User: The target is a MOSC domain protein from Parvibaculaceae: MSGRVLAIARCLVKRGPMELLRETAISLDKGVEGDPRGHKKGRQVTVISREAWEAACTDLGKELDWTTRRANVLVEGVDLAFTKHRQLRIGEVLFTIAMQTQPCFLMDEFESGLKDALKPDWRGGACCTVEKAGIIRVGDPVEVLA
The starting design is a 90-residue minibinder: GLTPEERRTRRQSARNAIVFLPRMPSVEEQIEYVAELAKHYPQYRWLAIAFYRKLLREGKVPPEKLEEVRADLAKAEAEAAAGGDDDPFQ

Modelled complex:
Amino acid sequence: MSGRVLAIARCLVKRGPMELLRETAISLDKGVEGDPRGHKKGRQVTVISREAWEAACTDLGKELDWTTRRANVLVEGVDLAFTKHRQLRIGEVLFTIAMQTQPCFLMDEFESGLKDALKPDWRGGACCTVEKAGIIRVGDPVEVLA
Amino acid sequence: GLTPEERRTRRQSARNAIVFLPRMPSVEEQIEYVAELAKHYPQYRWLAIAFYRKLLREGKVPPEKLEEVRADLAKAEAEAAAGGDDDPFQ
Repeated sequence: MSGRVLAIARCLVKRGPMELLRETAISLDKGVEGDPRGHKKGRQVTVISREAWEAACTDLGKELDWTTRRANVLVEGVDLAFTKHRQLRIGEVLFTIAMQTQPCFLMDEFESGLKDALKPDWRGGACCTVEKAGIIRVGDPVEVLA
Repeated sequence: GLTPEERRTRRQSARNAIVFLPRMPSVEEQIEYVAELAKHYPQYRWLAIAFYRKLLREGKVPPEKLEEVRADLAKAEAEAAAGGDDDPFQ
């Protein structure tokens, strides 16, 4: 299956505002350049699908900007559900999908009911570890590898 | 200029910061967070100004932090005046 990067975001401060990027460096040690969360082993970079985000918003009855999830990469045309241990390729960068991104208490702080809306089918996205560094860009091809 | 998507993301992020800020465990953590935001995100200087003014108005700044908060507020206000910043989300 092949999809595309729709958007890229990072925060510069823990719990700080998300900002959009057209491209970013992805490193083995730090994940997304400048995002302090990328030092955490097992969740260096987080990826969410547009389709899953929209499904959660539909169930909630609200239209929310995807950066409310605080994920780094928004993709389309890729199914991330139940992909633990598989590899994810974005452009020339390679990741291992470590686990689903568990919805946390912050989701309900931002919008009541959002945590529960994100629970089905890995709607909250995937936590990835970096296997091959590089630069990712809006528009890059995305593929979950066999 | 900002694209419509960038503008929408900035508005949502500002709303989330406003909602989240009073839920922090202490005023000291709120002050530290706001100071760090202002340092890294010039576009959120208006949030720092509004927050510091509110704390000072309400008498909620710990005495040992008063000098720091007043200095940080004065600096942020001077920077906003020099840069032409307004309070609206941008």
Where do they meet?

Advisor: The binder's first two helices and the loop after them cover the target's L12 to L20 loop. Helix 1 also reaches target D65, T67 and a helical patch of L106, E109 and F110. All structures and changes in binding here are predicted, not measured.

User: Taking the starting binder as the reference, what does E5Q/L37Q do?

Advisor: Predicted binding is reduced. Q5 still rests on target L20, but polar Q37 only grazes target P17, where leucine packed. Helix 1 also loses its contacts with target D65.

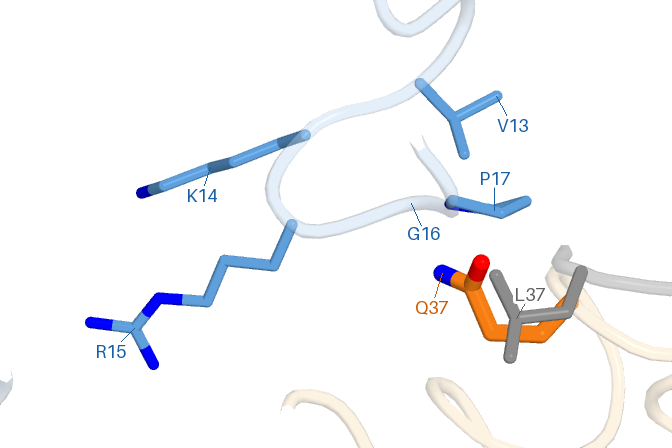
L37Q beside target V13 to P17, with the old side chain gray, the new one orange and target residues blue. In every panel, a dashed line is a polar contact in that particular model; the text counts only contacts that most of the models share.

User: And Q12N/R23H/Y41V?

Advisor: It comes out behind, with no reliable pose. The original residues touched target D65, E109 and the L12 to P17 stretch, respectively; what replaces those contacts is uncertain.

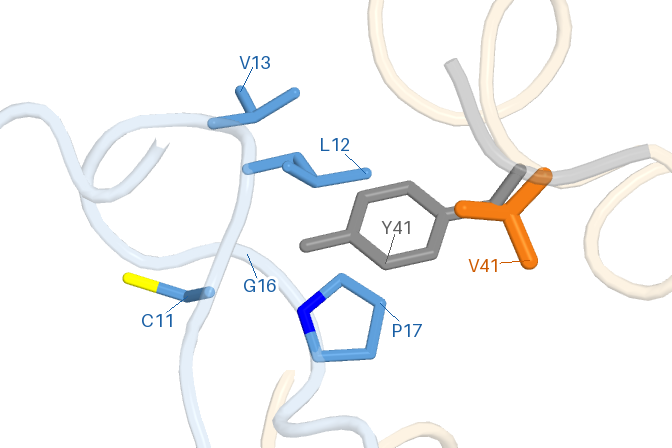
Y41V with target L12, V13 and P17.

User: What about E5D/F20R/L37T?

Advisor: It is predicted to bind worse. D5 scarcely reaches target L20, while T37 retains target P17. R20 keeps the phenylalanine's partners, target R15 and L106, but brings positive charge near target R15 and R70, which may repel it.

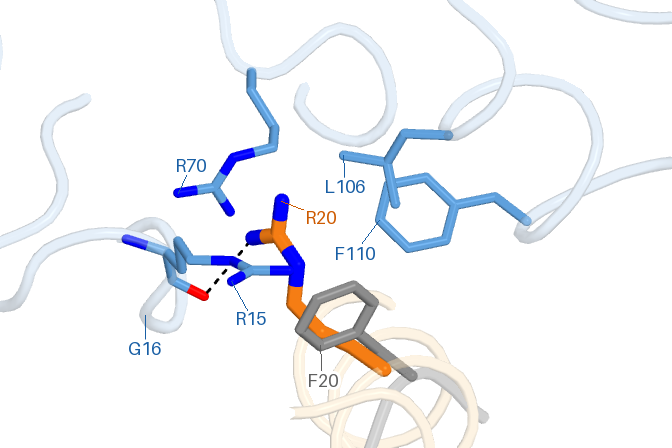
F20R among target R15, R70 and L106.

User: T9S/Y41D?

Advisor: This falls far behind, and its placement is uncertain. T9 packed on target L20 and T67, and Y41 on target L12, V13 and P17, a nonpolar surface that may suit aspartate poorly.

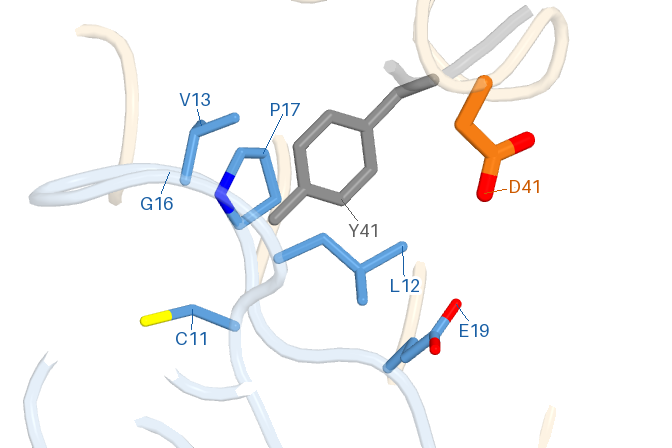
Y41D near target L12, V13 and P17.

User: How does E6D/F20D/R23Q fare?

Advisor: Predicted binding is greatly reduced, without a dependable pose. E6 hardly touched the target, but the other changes remove the ring against target L106 and the charge paired with target E109.

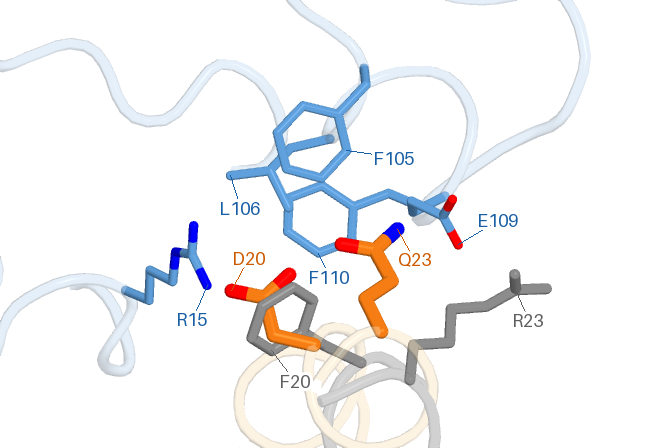
F20D/R23Q laid onto the earlier design's pose, near target R15, L106 and E109.

User: And E5R/T9S/Y41L?

Advisor: It comes out behind in the prediction. R5 leaves target L20, while S9 keeps the hydrogen bond to target D65 but loses its packing. L41 touches target P17 but lacks the hydroxyl for tyrosine's hydrogen bonds to the target backbone.

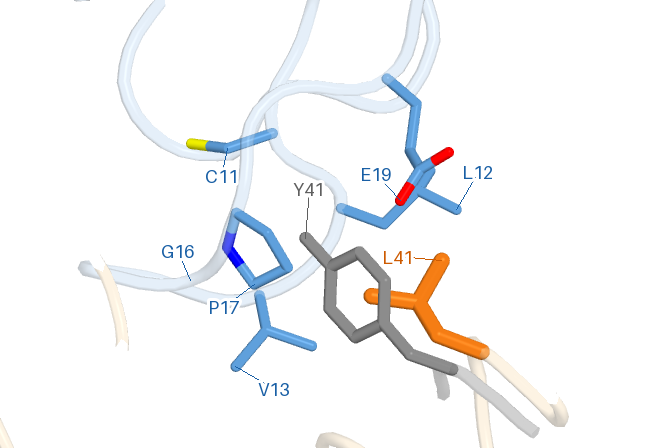
Y41L with target L12, V13 and P17.

User: What does L37I/Q43R do?

Advisor: Predicted binding is improved, making this the reference. In helix 2, I37 packs on target V13 as well as P17, so its branched shape may fit this nonpolar spot better. Loop position 43 has no lasting contact before or after, though its contribution is not isolated.

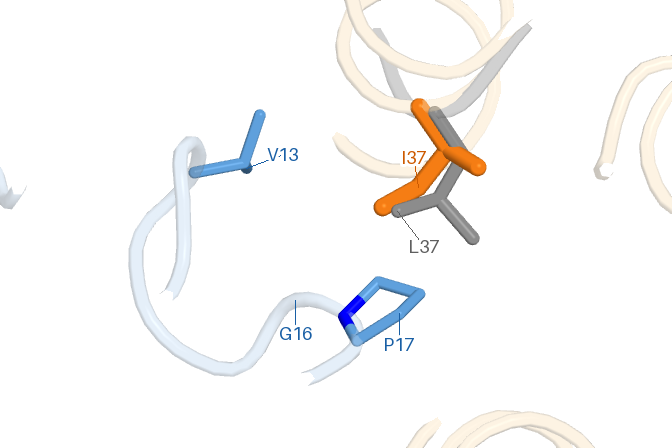
L37I beside target V13 and P17.

User: R15M/Y41F?

Advisor: It is predicted to bind much worse. Binder R15 had a hydrogen bond to target F110's backbone and a salt bridge to target E111; methionine makes neither. F41 still packs on target L12 and P17 but loses tyrosine's hydrogen bonds.

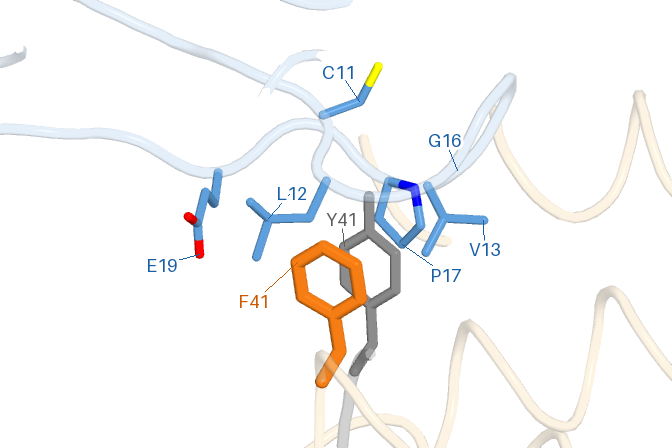
Y41F near target L12, P17 and E19.

User: How about T9S/P22Y/L24 in place of M24, that is, T9S/P22Y/M24L?

Advisor: This comes out ahead and becomes the reference. S9 gives up target T67 but keeps L20 and D65, while positions 22 and 24 stay off the target. Binder N16 gains a hydrogen bond to target T68, and binder A17 and R23 reach target P17 and F105. Helix 1 may sit differently, but no single change can be credited.

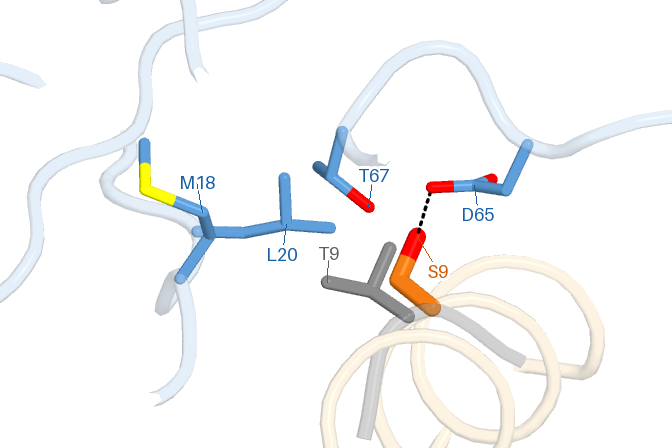
T9S among target L20, D65 and T67.

User: And Y41A alone?

Advisor: It is predicted to bind better and is carried forward. Alanine gives up tyrosine's packing and hydrogen bonds, merely brushing target L12 and V13. However, binder S13 now packs on target M18, and binder Y44 hydrogen-bonds to that residue's backbone. Removing bulk may let these neighbors settle closer.

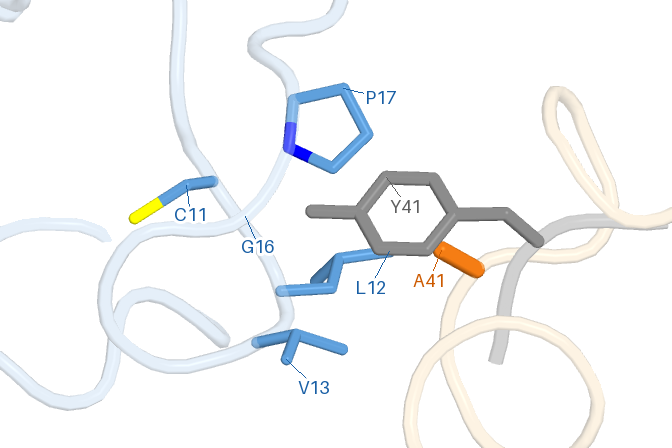
Y41A beside target L12, V13 and P17.

User: What about I37E?

Advisor: Predicted binding drops sharply. Glutamate keeps target V13 but loses P17, as does binder S13. A charge seems poorly suited to this nonpolar spot.

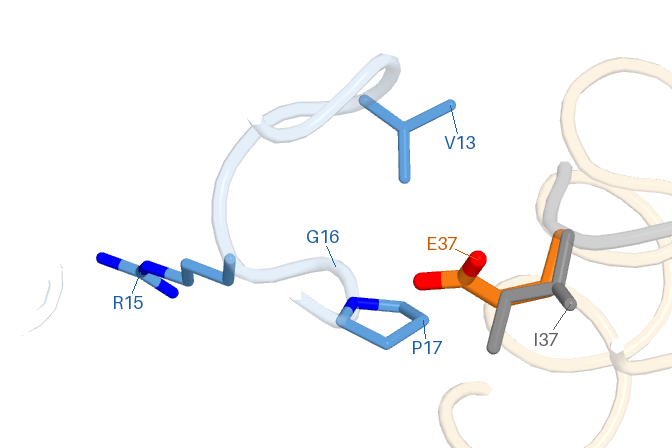
I37E near target V13 and P17.

User: S13A/L24M/F89A?

Advisor: The design comes out behind. Positions 24 and 89 lie off the interface. A13 still touches target P17, but without a hydroxyl it loses the hydrogen bond to target M18's backbone, a plausible cause.

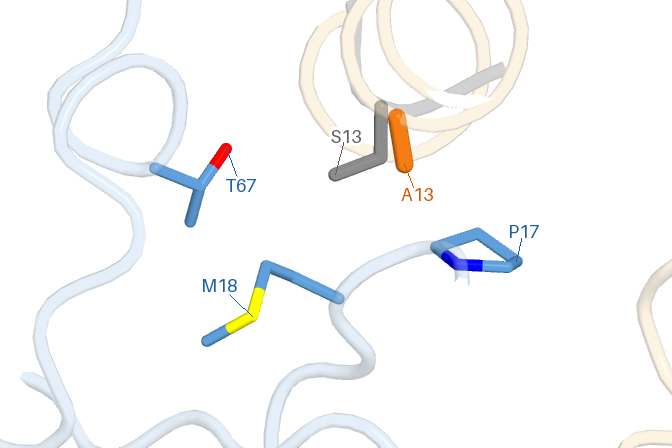
S13A with target P17 and M18.

User: And E36R?

Advisor: Predicted binding is essentially unchanged. Both side chains lie against target V13, probably through their carbon stems, leaving the charge unimportant.

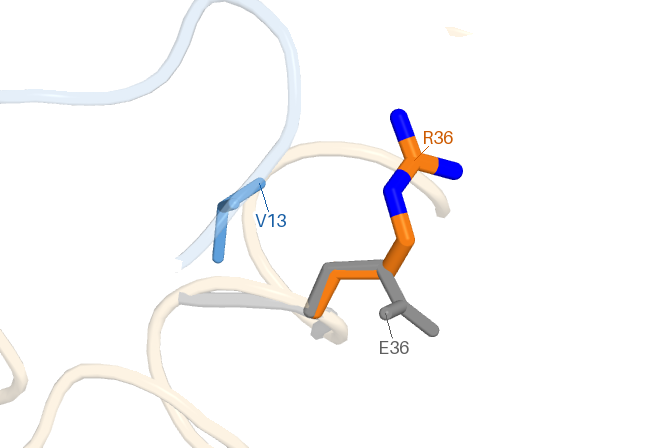
E36R beside target V13.

User: How does N16H/I37L do?

Advisor: It is predicted to bind far worse. H16 touches target T68 and F110 but loses asparagine's hydrogen bond to T68. L37 keeps target V13 and P17. The lost bond may matter, although leucine was also in the less favored design at the earlier swap with isoleucine.

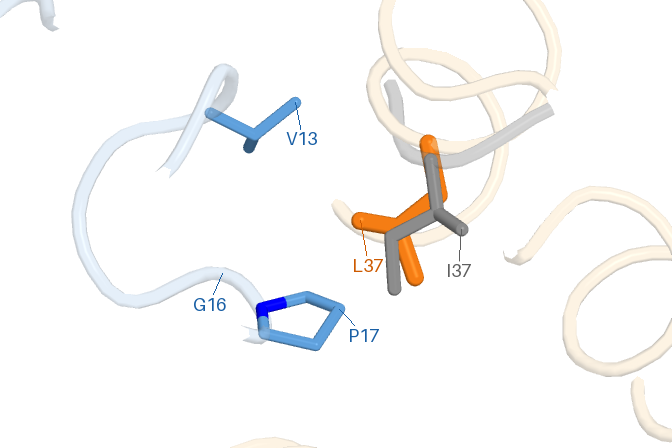
I37L against target V13 and P17.

User: S9K/A41V?

Advisor: This lands far behind in the prediction. K9 forms a salt bridge with target D65 but leaves L20, and binder Q12 and S13 lose packing on target D65 and P17. V41, like alanine, only skims the target. Added bulk at either position may disturb the fit.

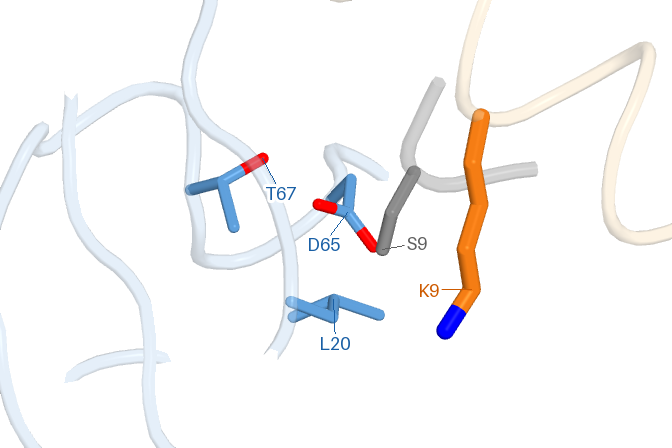
S9K among target L20, D65 and T67.

User: What does R23H/H40M do?

Advisor: It comes out about level. H23 keeps target F105 but loses the salt bridge to E109, while M40 packs on target V13, which histidine only brushed. These effects may cancel, or both may be small.

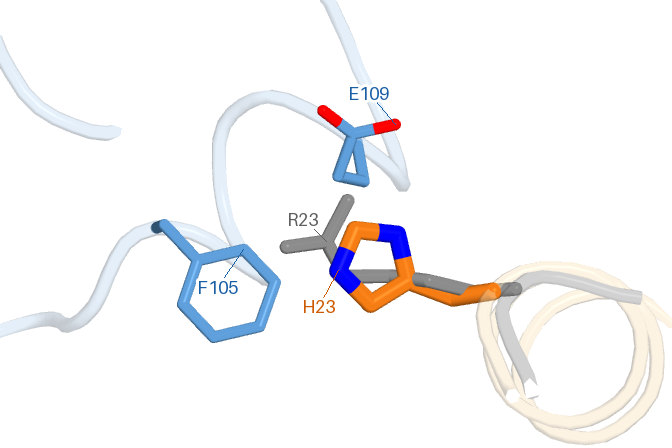
R23H with target F105 and E109.

User: E6N/R15N?

Advisor: Predicted binding hardly moves. Position 6 just grazes target L20 either way, and binder R15 has no lasting contact to lose in this reference.

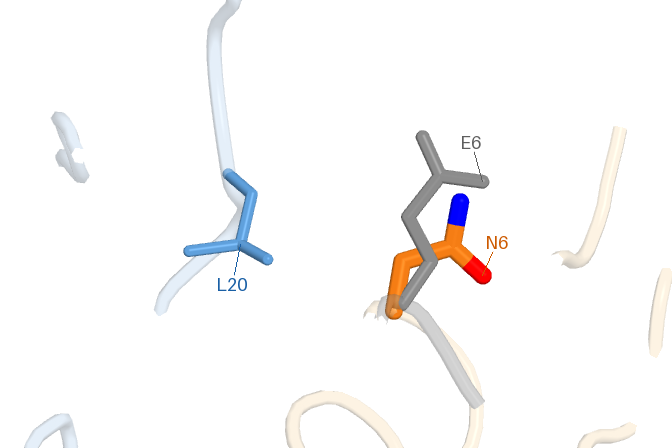
E6N near target L20.

User: And E36K?

Advisor: The prediction is about the same. Lysine rests on target V13 as glutamate did, again suggesting that charge matters little here.

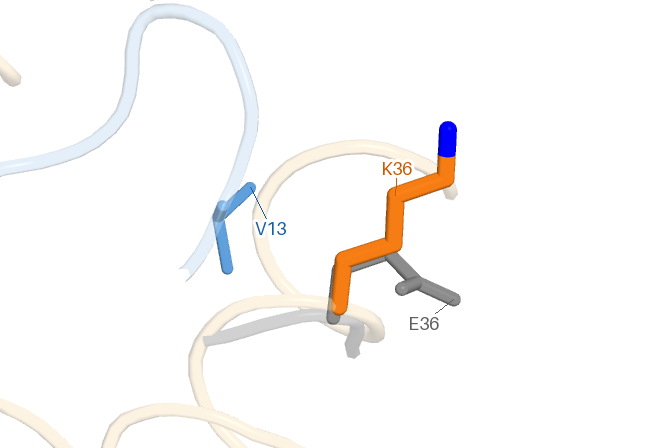
E36K beside target V13.

User: Which design is best overall?

Advisor: The one carrying T9S/P22Y/M24L/L37I/Y41A/Q43R, which has a confidently modelled interface and is predicted to bind far better than the start: GLTPEERRSRRQSARNAIVFLYRLPSVEEQIEYVAEIAKHAPRYRWLAIAFYRKLLREGKVPPEKLEEVRADLAKAEAEAAAGGDDDPFQ

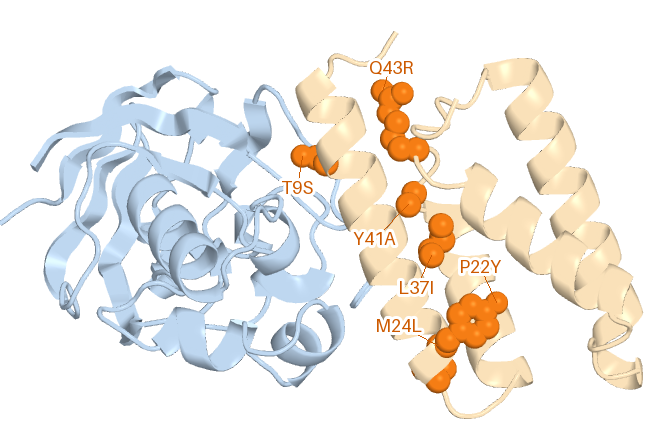
The final complex, target pale blue and binder pale orange, with side chains that differ from the start as orange spheres.

User: What does this target want from a binder?

Advisor: The predictions favor a close fit around target V13, P17 and M18: nonpolar isoleucine at binder position 37, small alanine at 41, and S13 and Y44 hydrogen-bonding to the target backbone. Binder Y33 holds the same loop at target R15.

Along helix 1, they favor small, polar S9 at target D65, N16 at target T68 and aromatic F20 against target L106. Binder R23 pairs with target E109 but may be replaceable, and position 36 accepts either charge.

They argue against glutamate at 37 and, less certainly because changes came together, against polar residues there, charge at 20, lysine at 9, histidine at 16 and alanine at 13. At 41, designs replacing tyrosine with valine, leucine, phenylalanine or aspartate all fall behind, whereas alanine comes out ahead despite touching the target less.